Mutations in a nanobody against a Penicillium TPR protein

Target, MalT-like TPR region domain-containing protein from Penicillium: MGNIMLQKGCYDQALSLHKEALATYCETMGPDHLTSSDSWNKLGCILSMPKFADQHIGEAEQCLREALRIVQLPANSGNYISGVLTARIWWRLSGILGTCEESQTMQANALEYLEARIGHKVPFEDVGKAFEDLVFYWSR

Starting nanobody, numbered sequentially along the chain: QVQLVESGGGLVQAGGSLRLSCAASGSIRGILIMGWYRQAPGKQRELVAAIFITGFIRYADSVKGRFTLSRDNAKNTVYLQMNSLKPEDTAVYYCNVFSLLTYWGQGTQVTVSS

Predicted starting complex, target first:
Amino acid sequence: MGNIMLQKGCYDQALSLHKEALATYCETMGPDHLTSSDSWNKLGCILSMPKFADQHIGEAEQCLREALRIVQLPANSGNYISGVLTARIWWRLSGILGTCEESQTMQANALEYLEARIGHKVPFEDVGKAFEDLVFYWSR
Amino acid sequence: QVQLVESGGGLVQAGGSLRLSCAASGSIRGILIMGWYRQAPGKQRELVAAIFITGFIRYADSVKGRFTLSRDNAKNTVYLQMNSLKPEDTAVYYCNVFSLLTYWGQGTQVTVSS
């Protein structure tokens, strides 16, 4: 439901559904589960969109940083999908942190990972989609 | 109409301590993140410290080791203990609750004189 609403541009409803899902996942699957990380990532991505960013960019950053923390926990670091999840979050964070050294490092690491996995450079405007395609491929 | 009430700000000498508190005037459901941001004149609002529904606490690098965020679940109140204060900590401090709705306090001034 939440992903379908993003495709249709119903972002306020998608935001509410993802917030509710995250609270449920923390309660039922545990706060450190990769599903919870994915929910934090989706909240951060939605909040970073132009509609929300002026008032919510701080929350967007914190959601994405929590997603990153969880995916990098030792319990999750052995999971083969954690690498692509990490790189995707780095890319999103680099897009909202501006031009600071941390942001540049995250961006470089994300691009290095992506190019190593798909075998060629990707135009900046296509990087987000490339990560979503790669995550979809590995989550099957 | 829930309001966040901040207290504990003020003027303090460098090296001193302050304790900020934030209490909700009513019940807030679905809290995912709660904590403190600050904004100095001419600068962007920045995170100071936050506690997540996961139980994790994040601090800005500039305050790590000097500030401690804590929560009193019985009173639904969060505290920010600020030790070893520096002039660079001078700012308006805002309580924030990220839940199904987003809540911001009115802000409390902290001024650290050299």
């Amino acid at each position: 439901m939440g992903n379908i609403m993003l495709q249709k541009g119903c972002y306020d409803q998608a935001l509410s559904l993802h917030k509710e899902a995250l609270a449920t996942y923390c309660e039922t699957m545990g706060p450190d589960h990769l599903t919870s990380s994915d929910s934090w990532n989706k909240l951060g991505c939605i909040l970073s969109m132009p509609k929300f960013a002026d008032q919510h960019i701080g929350e967007a950053e914190q959601c994405l940083r929590e997603a990153l923390r969880i995916v990098q926990l030792p319990a999750n670091s052995g999971n083969y999908i954690s690498g692509v999840l990490t790189a995707r979050i780095w890319w999103r964070l680099s897009g909202i942190l501006g031009t600071c050294e941390e942001s540049q490092t995250m961006q470089a690491n994300a691009l290095e990972y992506l190019e190593a996995r798909i075998g060629h450079k990707v135009p900046f405007e296509d990087v987000g989609k490339a990560f979503e395609d790669l995550v979809f491929y590995w989550s099957r | 109409q829930v309001q966040l009430v901040e207290s504990g700000g003020g003027l303090v000498q460098a090296g001193g301590s302050l304790r900020l508190s934030c209490a909700a005037s009513g019940s807030i459901r679905g809290i995912l993140i709660m904590g403190w941001y600050r904004q100095a004149p001419g600068k962007q609002r920045e995170l100071v410290a936050a506690i997540f529904i996961t139980g994790f606490i994040r601090y800005a690098d500039s305050v790590k080791g000097r500030f401690t965020l804590s929560r009193d679940n019985a009173k639904n109140t969060v505290y920010l203990q600020m030790n070893s204060l520096k002039p660079e900590d001078t700012a308006v401090y805002y309580c924030n609750v990220f839940s199904l709705l987003t809540y911001w306090g009115q802000g409390t001034q902290v001024t650290v004189s050299s």

Every structure and effect reported here was predicted by computation rather than measured.

1. The modeled complex suggested that F52Y greatly loosened binding versus the starting baseline. In CDR2, F52 had rested against target W40, Q62 and E66. Tyrosine kept these neighbors and added hydrogen bonds to Q62, but binder I53 and T54 lost W40, and I53 also lost target A23. Accommodating the hydroxyl may have displaced the loop.

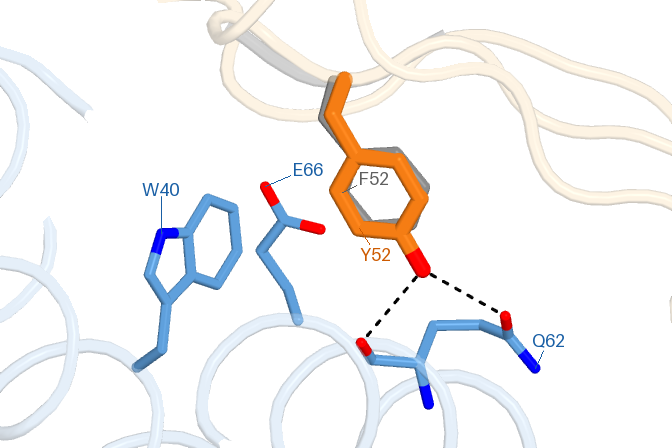
F52Y beside target W40, Q62 and E66, with the old side chain gray, the new one orange and target residues blue. Here and below, any dashes link polar atoms that lie close in one sampled model; the discussion ignores those that don't recur across predictions.

2. With F52V/F56D/S99A, the binder was predicted to bind less readily. The smaller V52 no longer reached target Q62. D56, also in CDR2, still lay against target R69 but brought a negative charge close to E66, while A99 in CDR3 kept a backbone hydrogen bond to target K19. Lost aromatic packing and charge repulsion were both plausible costs.

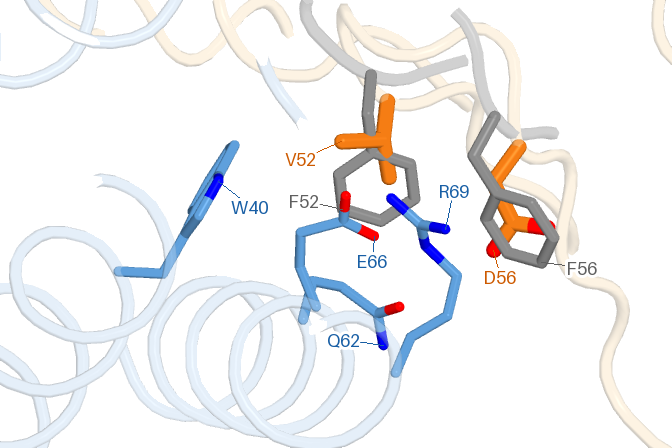
F52V/F56D with target W40, Q62, E66 and R69.

3. With S99A alone in place, the binder outperformed the baseline in the prediction. Serine and alanine made the same backbone hydrogen bond to target K19, so the contacts did not explain the gain. The result did point to the CDR2 mutations as the likely problem in mutant 2. S99A was carried forward.

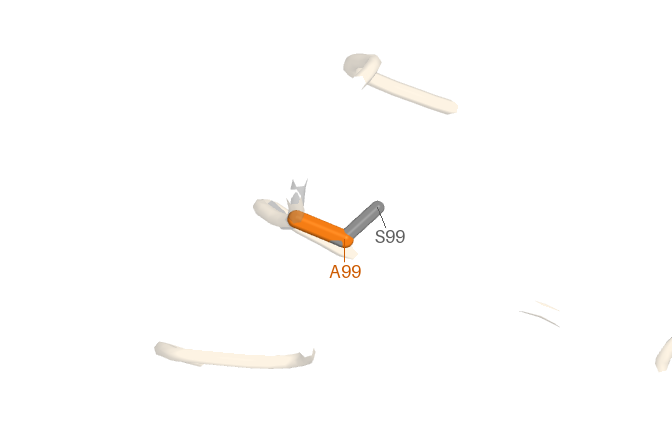
S99A, with no target residue near enough to be drawn.

4. Modeling suggested that F52N/A99W/L100S loosened binding sharply. No reliable placement of the binder emerged, so new contacts could not be read. The mutant had traded the ring against target W40 for a small polar group and altered both CDR3 residues whose backbones bonded to target K19. Any of these could have been responsible.

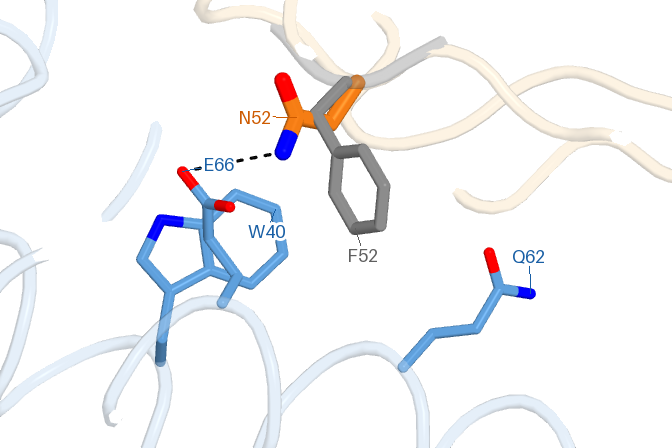
F52N with target W40, Q62 and E66.

5. Carrying F52R/R58Y/T102D, the binder was expected to bind less readily. In CDR2, R58 had formed a salt bridge with target E66 and hydrogen bonds to Q62 and the R65 backbone, whereas Y58 only leaned on Q62. R52 made its own salt bridge to E66 but gave up target W40, and D102 in CDR3 sat near the like-charged target E59. Relocating the arginine apparently could not offset these costs.

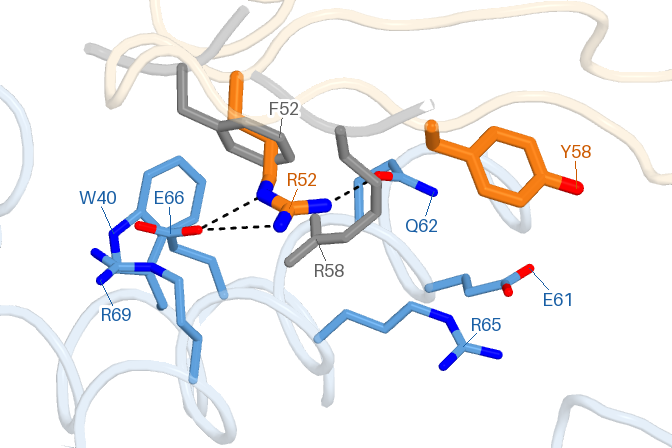
F52R/R58Y among target W40, Q62, R65, E66 and R69.

6. With L32W/R58Y in place, the modeled binder fell far below the baseline. L32 in CDR1 had fitted against target K19 and L22, where tryptophan may have been too bulky, and tyrosine again removed the charge of R58. The complex was too uncertain to check either explanation.

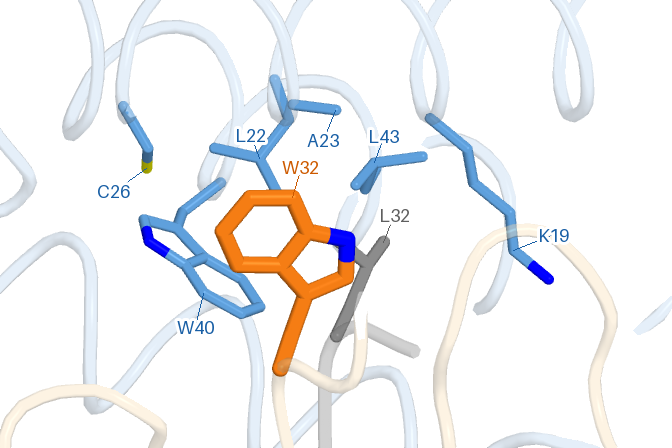
L32W near target K19, L22, A23 and W40.

7. The modeled complex indicated that R58S/F98Y/L100Y greatly weakened binding. S58 held no lasting contact with the target. In CDR3, F98 had nestled among target K19, L47, E59 and C63, and the more polar Y98 lost the hydrophobic pair, L47 and C63. Y100 lay against target S16 and E20, its backbone bond moving from K19 to S16. A new salt bridge from binder R29 to target E20 evidently did not compensate.

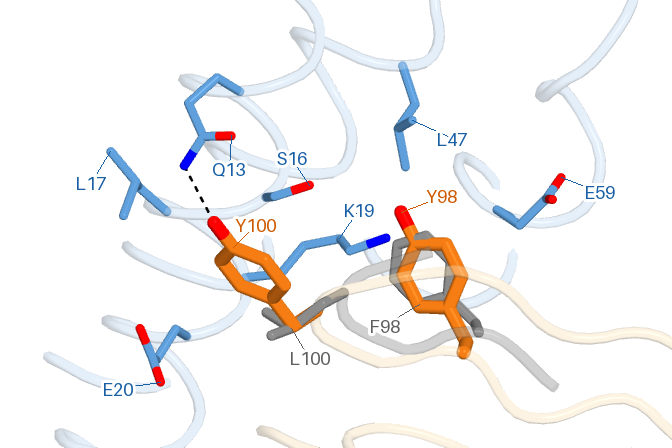
F98Y/L100Y with target S16, K19, E20, L47 and E59.

8. With F52M/R58E, the binder was predicted to bind much less readily. M52 retained the partners of F52, but E58 lost all of the arginine's interactions and approached target E61. Charge reversal beside an acidic patch seemed the likelier cause, although it was not tested alone.

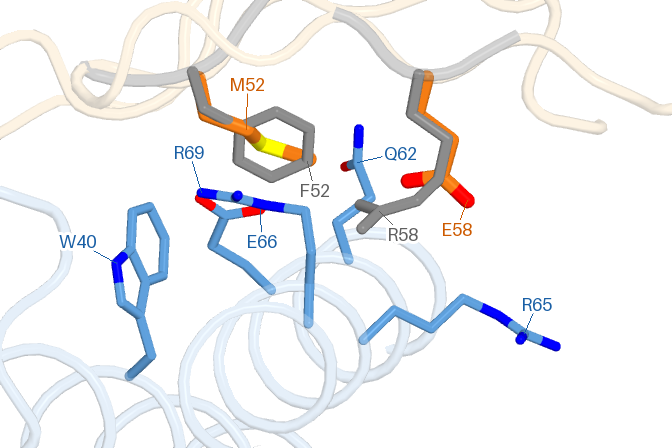
F52M/R58E with target W40, Q62, R65, E66 and R69.

9. With L100M/L101R in CDR3, the binder was computed to outperform the baseline. M100 kept the backbone bond to target K19 and added packing along S16, K19 and E20, as a long, flexible side chain can on a helix surface. R101, like the leucine before it, only grazed K19. Binder T102 also gained a hydrogen bond to target E59. Both mutations joined S99A in the baseline.

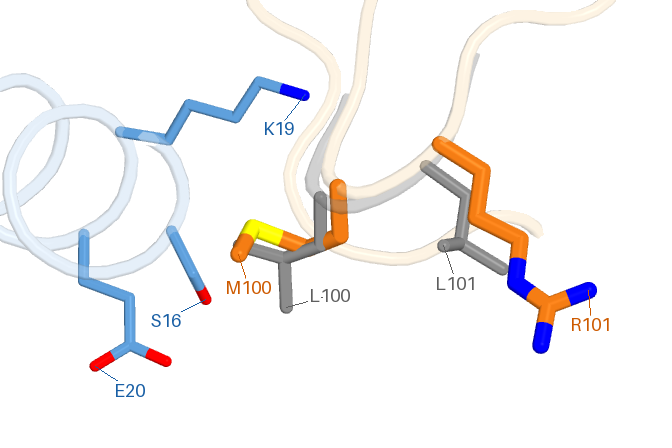
L100M/L101R beside target S16, K19 and E20.

10. The model suggested that the reversion M100L loosened binding. Leucine kept the backbone bond but lost the packing along target S16, K19 and E20, and binder N96 and T102 lost contacts with target E59. Since R101 remained, this isolated a benefit of methionine in this background, and M100 stayed.

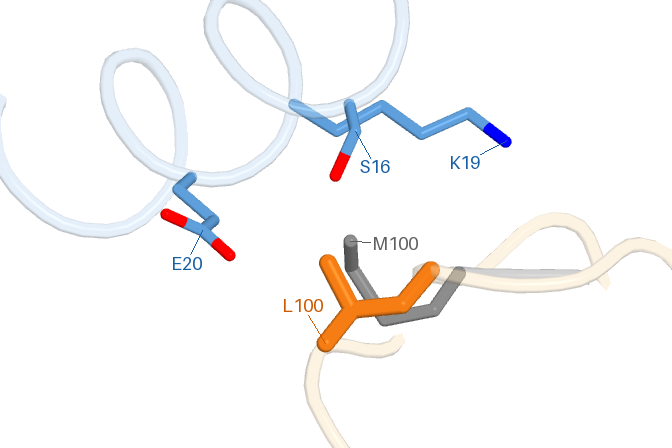
M100L beside target S16, K19 and E20.

11. Carrying F56Y/R58N, the binder was expected to bind far less readily. Y56 lay against target R69 as F56 had. N58 preserved a hydrogen bond to target Q62 but lost R65 and the E66 salt bridge. A short, neutral amide seemed a poor substitute for the reach and charge of arginine, though F56Y could have contributed.

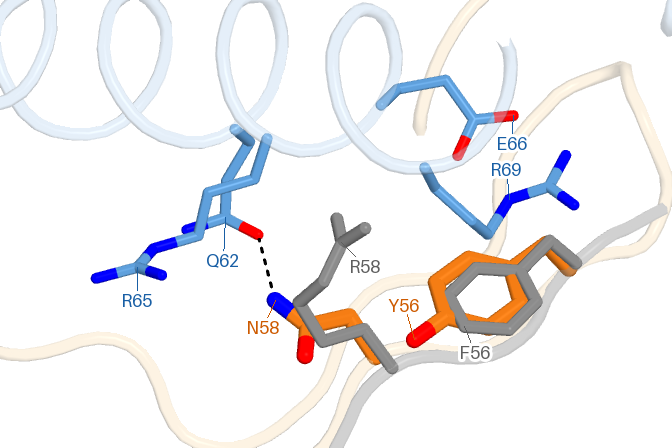
F56Y/R58N with target Q62, R65, E66 and R69.

12. With R29D/I33L in CDR1, the binder was predicted to underperform the baseline by a wide margin. R29 had only brushed target E20, and D29 made no stable contact. I33 had packed against target W40, which L33 scarcely reached, and binder T54 lost its packing on W40 and E66. Altered branching at 33 may have disturbed the fit, or the acid at 29 may have been repelled by E20.

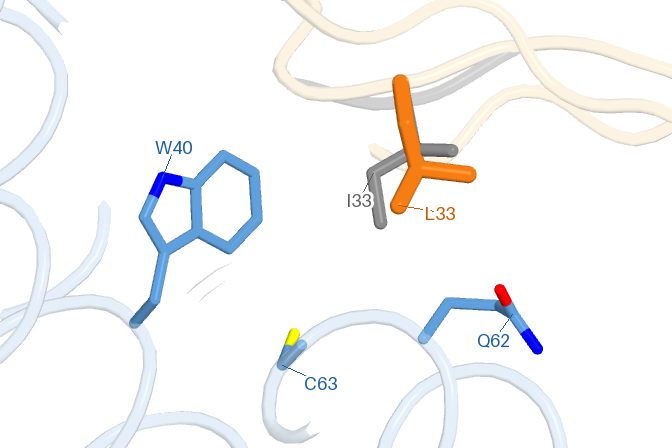
I33L near target W40, Q62 and C63.

13. The modeled complex suggested that T54S/F56H/M100L tightened binding. S54 gave up threonine's packing on target W40 and E66, kept P31 and the E66 hydrogen bond, and added a hydrogen bond to R69. H56 stayed against R69, and binder I53 shifted from target A23 and W40 to C26. L100 lay against target K19 and E20 without its backbone bond, while binder T102 now bonded to K19. Because M100L alone had hurt, the gain probably came from one or both CDR2 mutations. All three were carried forward.

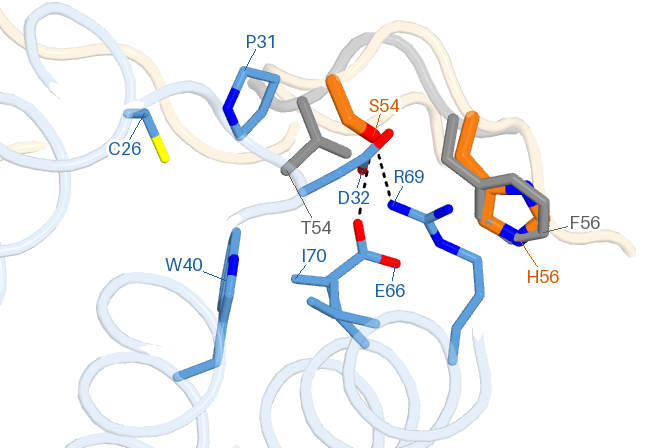
T54S/F56H among target C26, P31, W40, E66 and R69.

14. With I33L/T102Y, the binder was computed to bind much less readily. L33 kept contact with target W40 this time. Y102 exchanged the hydrogen bond to target K19 for packing against target L15, K19 and H56. That exchange may have been unfavorable, but I33L had also featured in mutant 12 and remained a suspect.

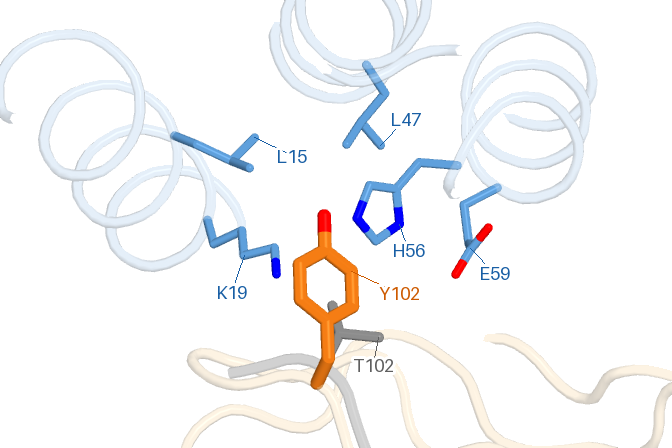
T102Y near target L15, K19, L47, H56 and E59.

15. With H56Y/A99S/T102S in place, the binder roughly matched the baseline in the prediction. Y56 still met target R69, and S99 kept the backbone bond to target K19. S102 bonded to target E59 instead of K19, and binder N96 and W104 also gained contacts with E59. These gains may have balanced the loss of the earlier alanine benefit. The mutations were not kept.

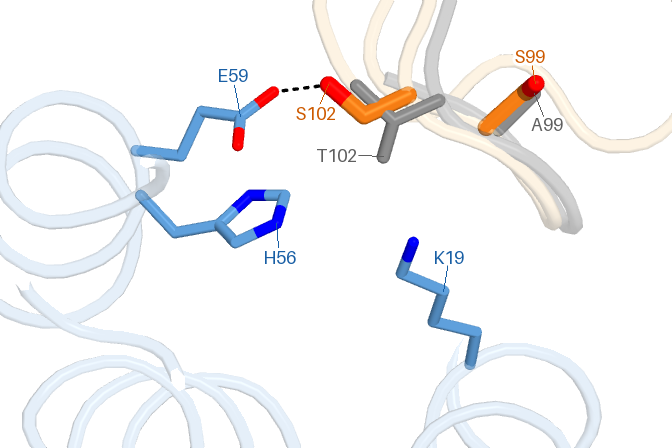
A99S/T102S with target K19, H56 and E59.

16. Modeling suggested that I53M/S54T/H56Y greatly loosened binding. M53 and Y56 kept their respective target partners, C26 and R69. T54 held target P31 and E66 but lacked the hydrogen bond to R69. Elsewhere, binder L32 lost target A23, and binder T102 lost its bond to K19. As H56Y had been tolerated in mutant 15, the changes at 53 and 54 seemed likelier causes, though neither was isolated.

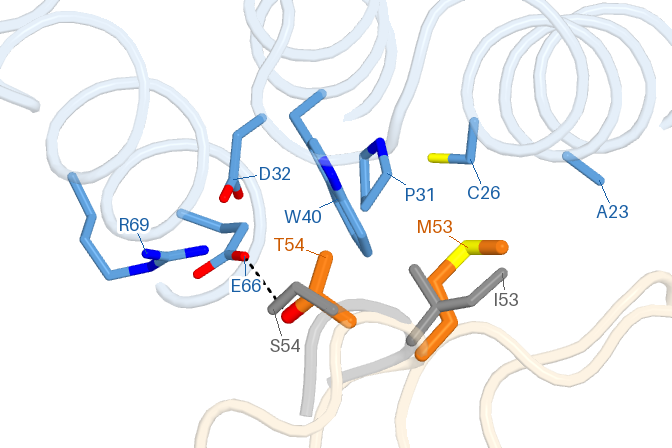
I53M/S54T with target C26, P31, W40, E66 and R69.

The best design overall was mutant 13, which differed from the start by T54S/F56H/S99A/L101R. It had a confidently modeled interface and was predicted to bind far better than the starting nanobody.

Final sequence: QVQLVESGGGLVQAGGSLRLSCAASGSIRGILIMGWYRQAPGKQRELVAAIFISGHIRYADSVKGRFTLSRDNAKNTVYLQMNSLKPEDTAVYYCNVFALRTYWGQGTQVTVSS

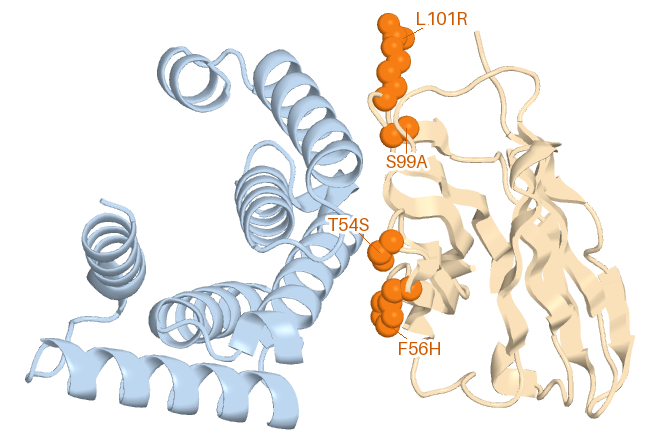
The whole final complex, with the target pale blue, the binder pale orange and side chains that differ from the start as orange spheres.

The predictions favored a binder that kept F52 against target W40, Q62 and E66, with a long, positive R58 reaching Q62, R65 and E66. Every mutant that replaced either fared worse, although R58 was never changed alone. The best design also retained hydrophobic binder residues: L32 against target K19, L22 and A23, I33 against W40, I53 against C26, and F98 against L47 and C63. It paired a small hydrogen-bonding serine at 54 with a ring at 56, both facing target R69. Alanine was favored at 99, while methionine beat leucine at 100 in the one direct comparison and went untested with the final CDR2.

The predictions argued against even an added hydroxyl at binder position 52. Less certainly, because the evidence came from combined mutations, they disfavored acids at 56, 58 or 102 near the target's glutamates, tryptophan at 32 or 99, leucine at 33, and tyrosine at 98 or 102. A new hydrogen bond or salt bridge was no guarantee of better predicted binding when existing packing was lost along with it.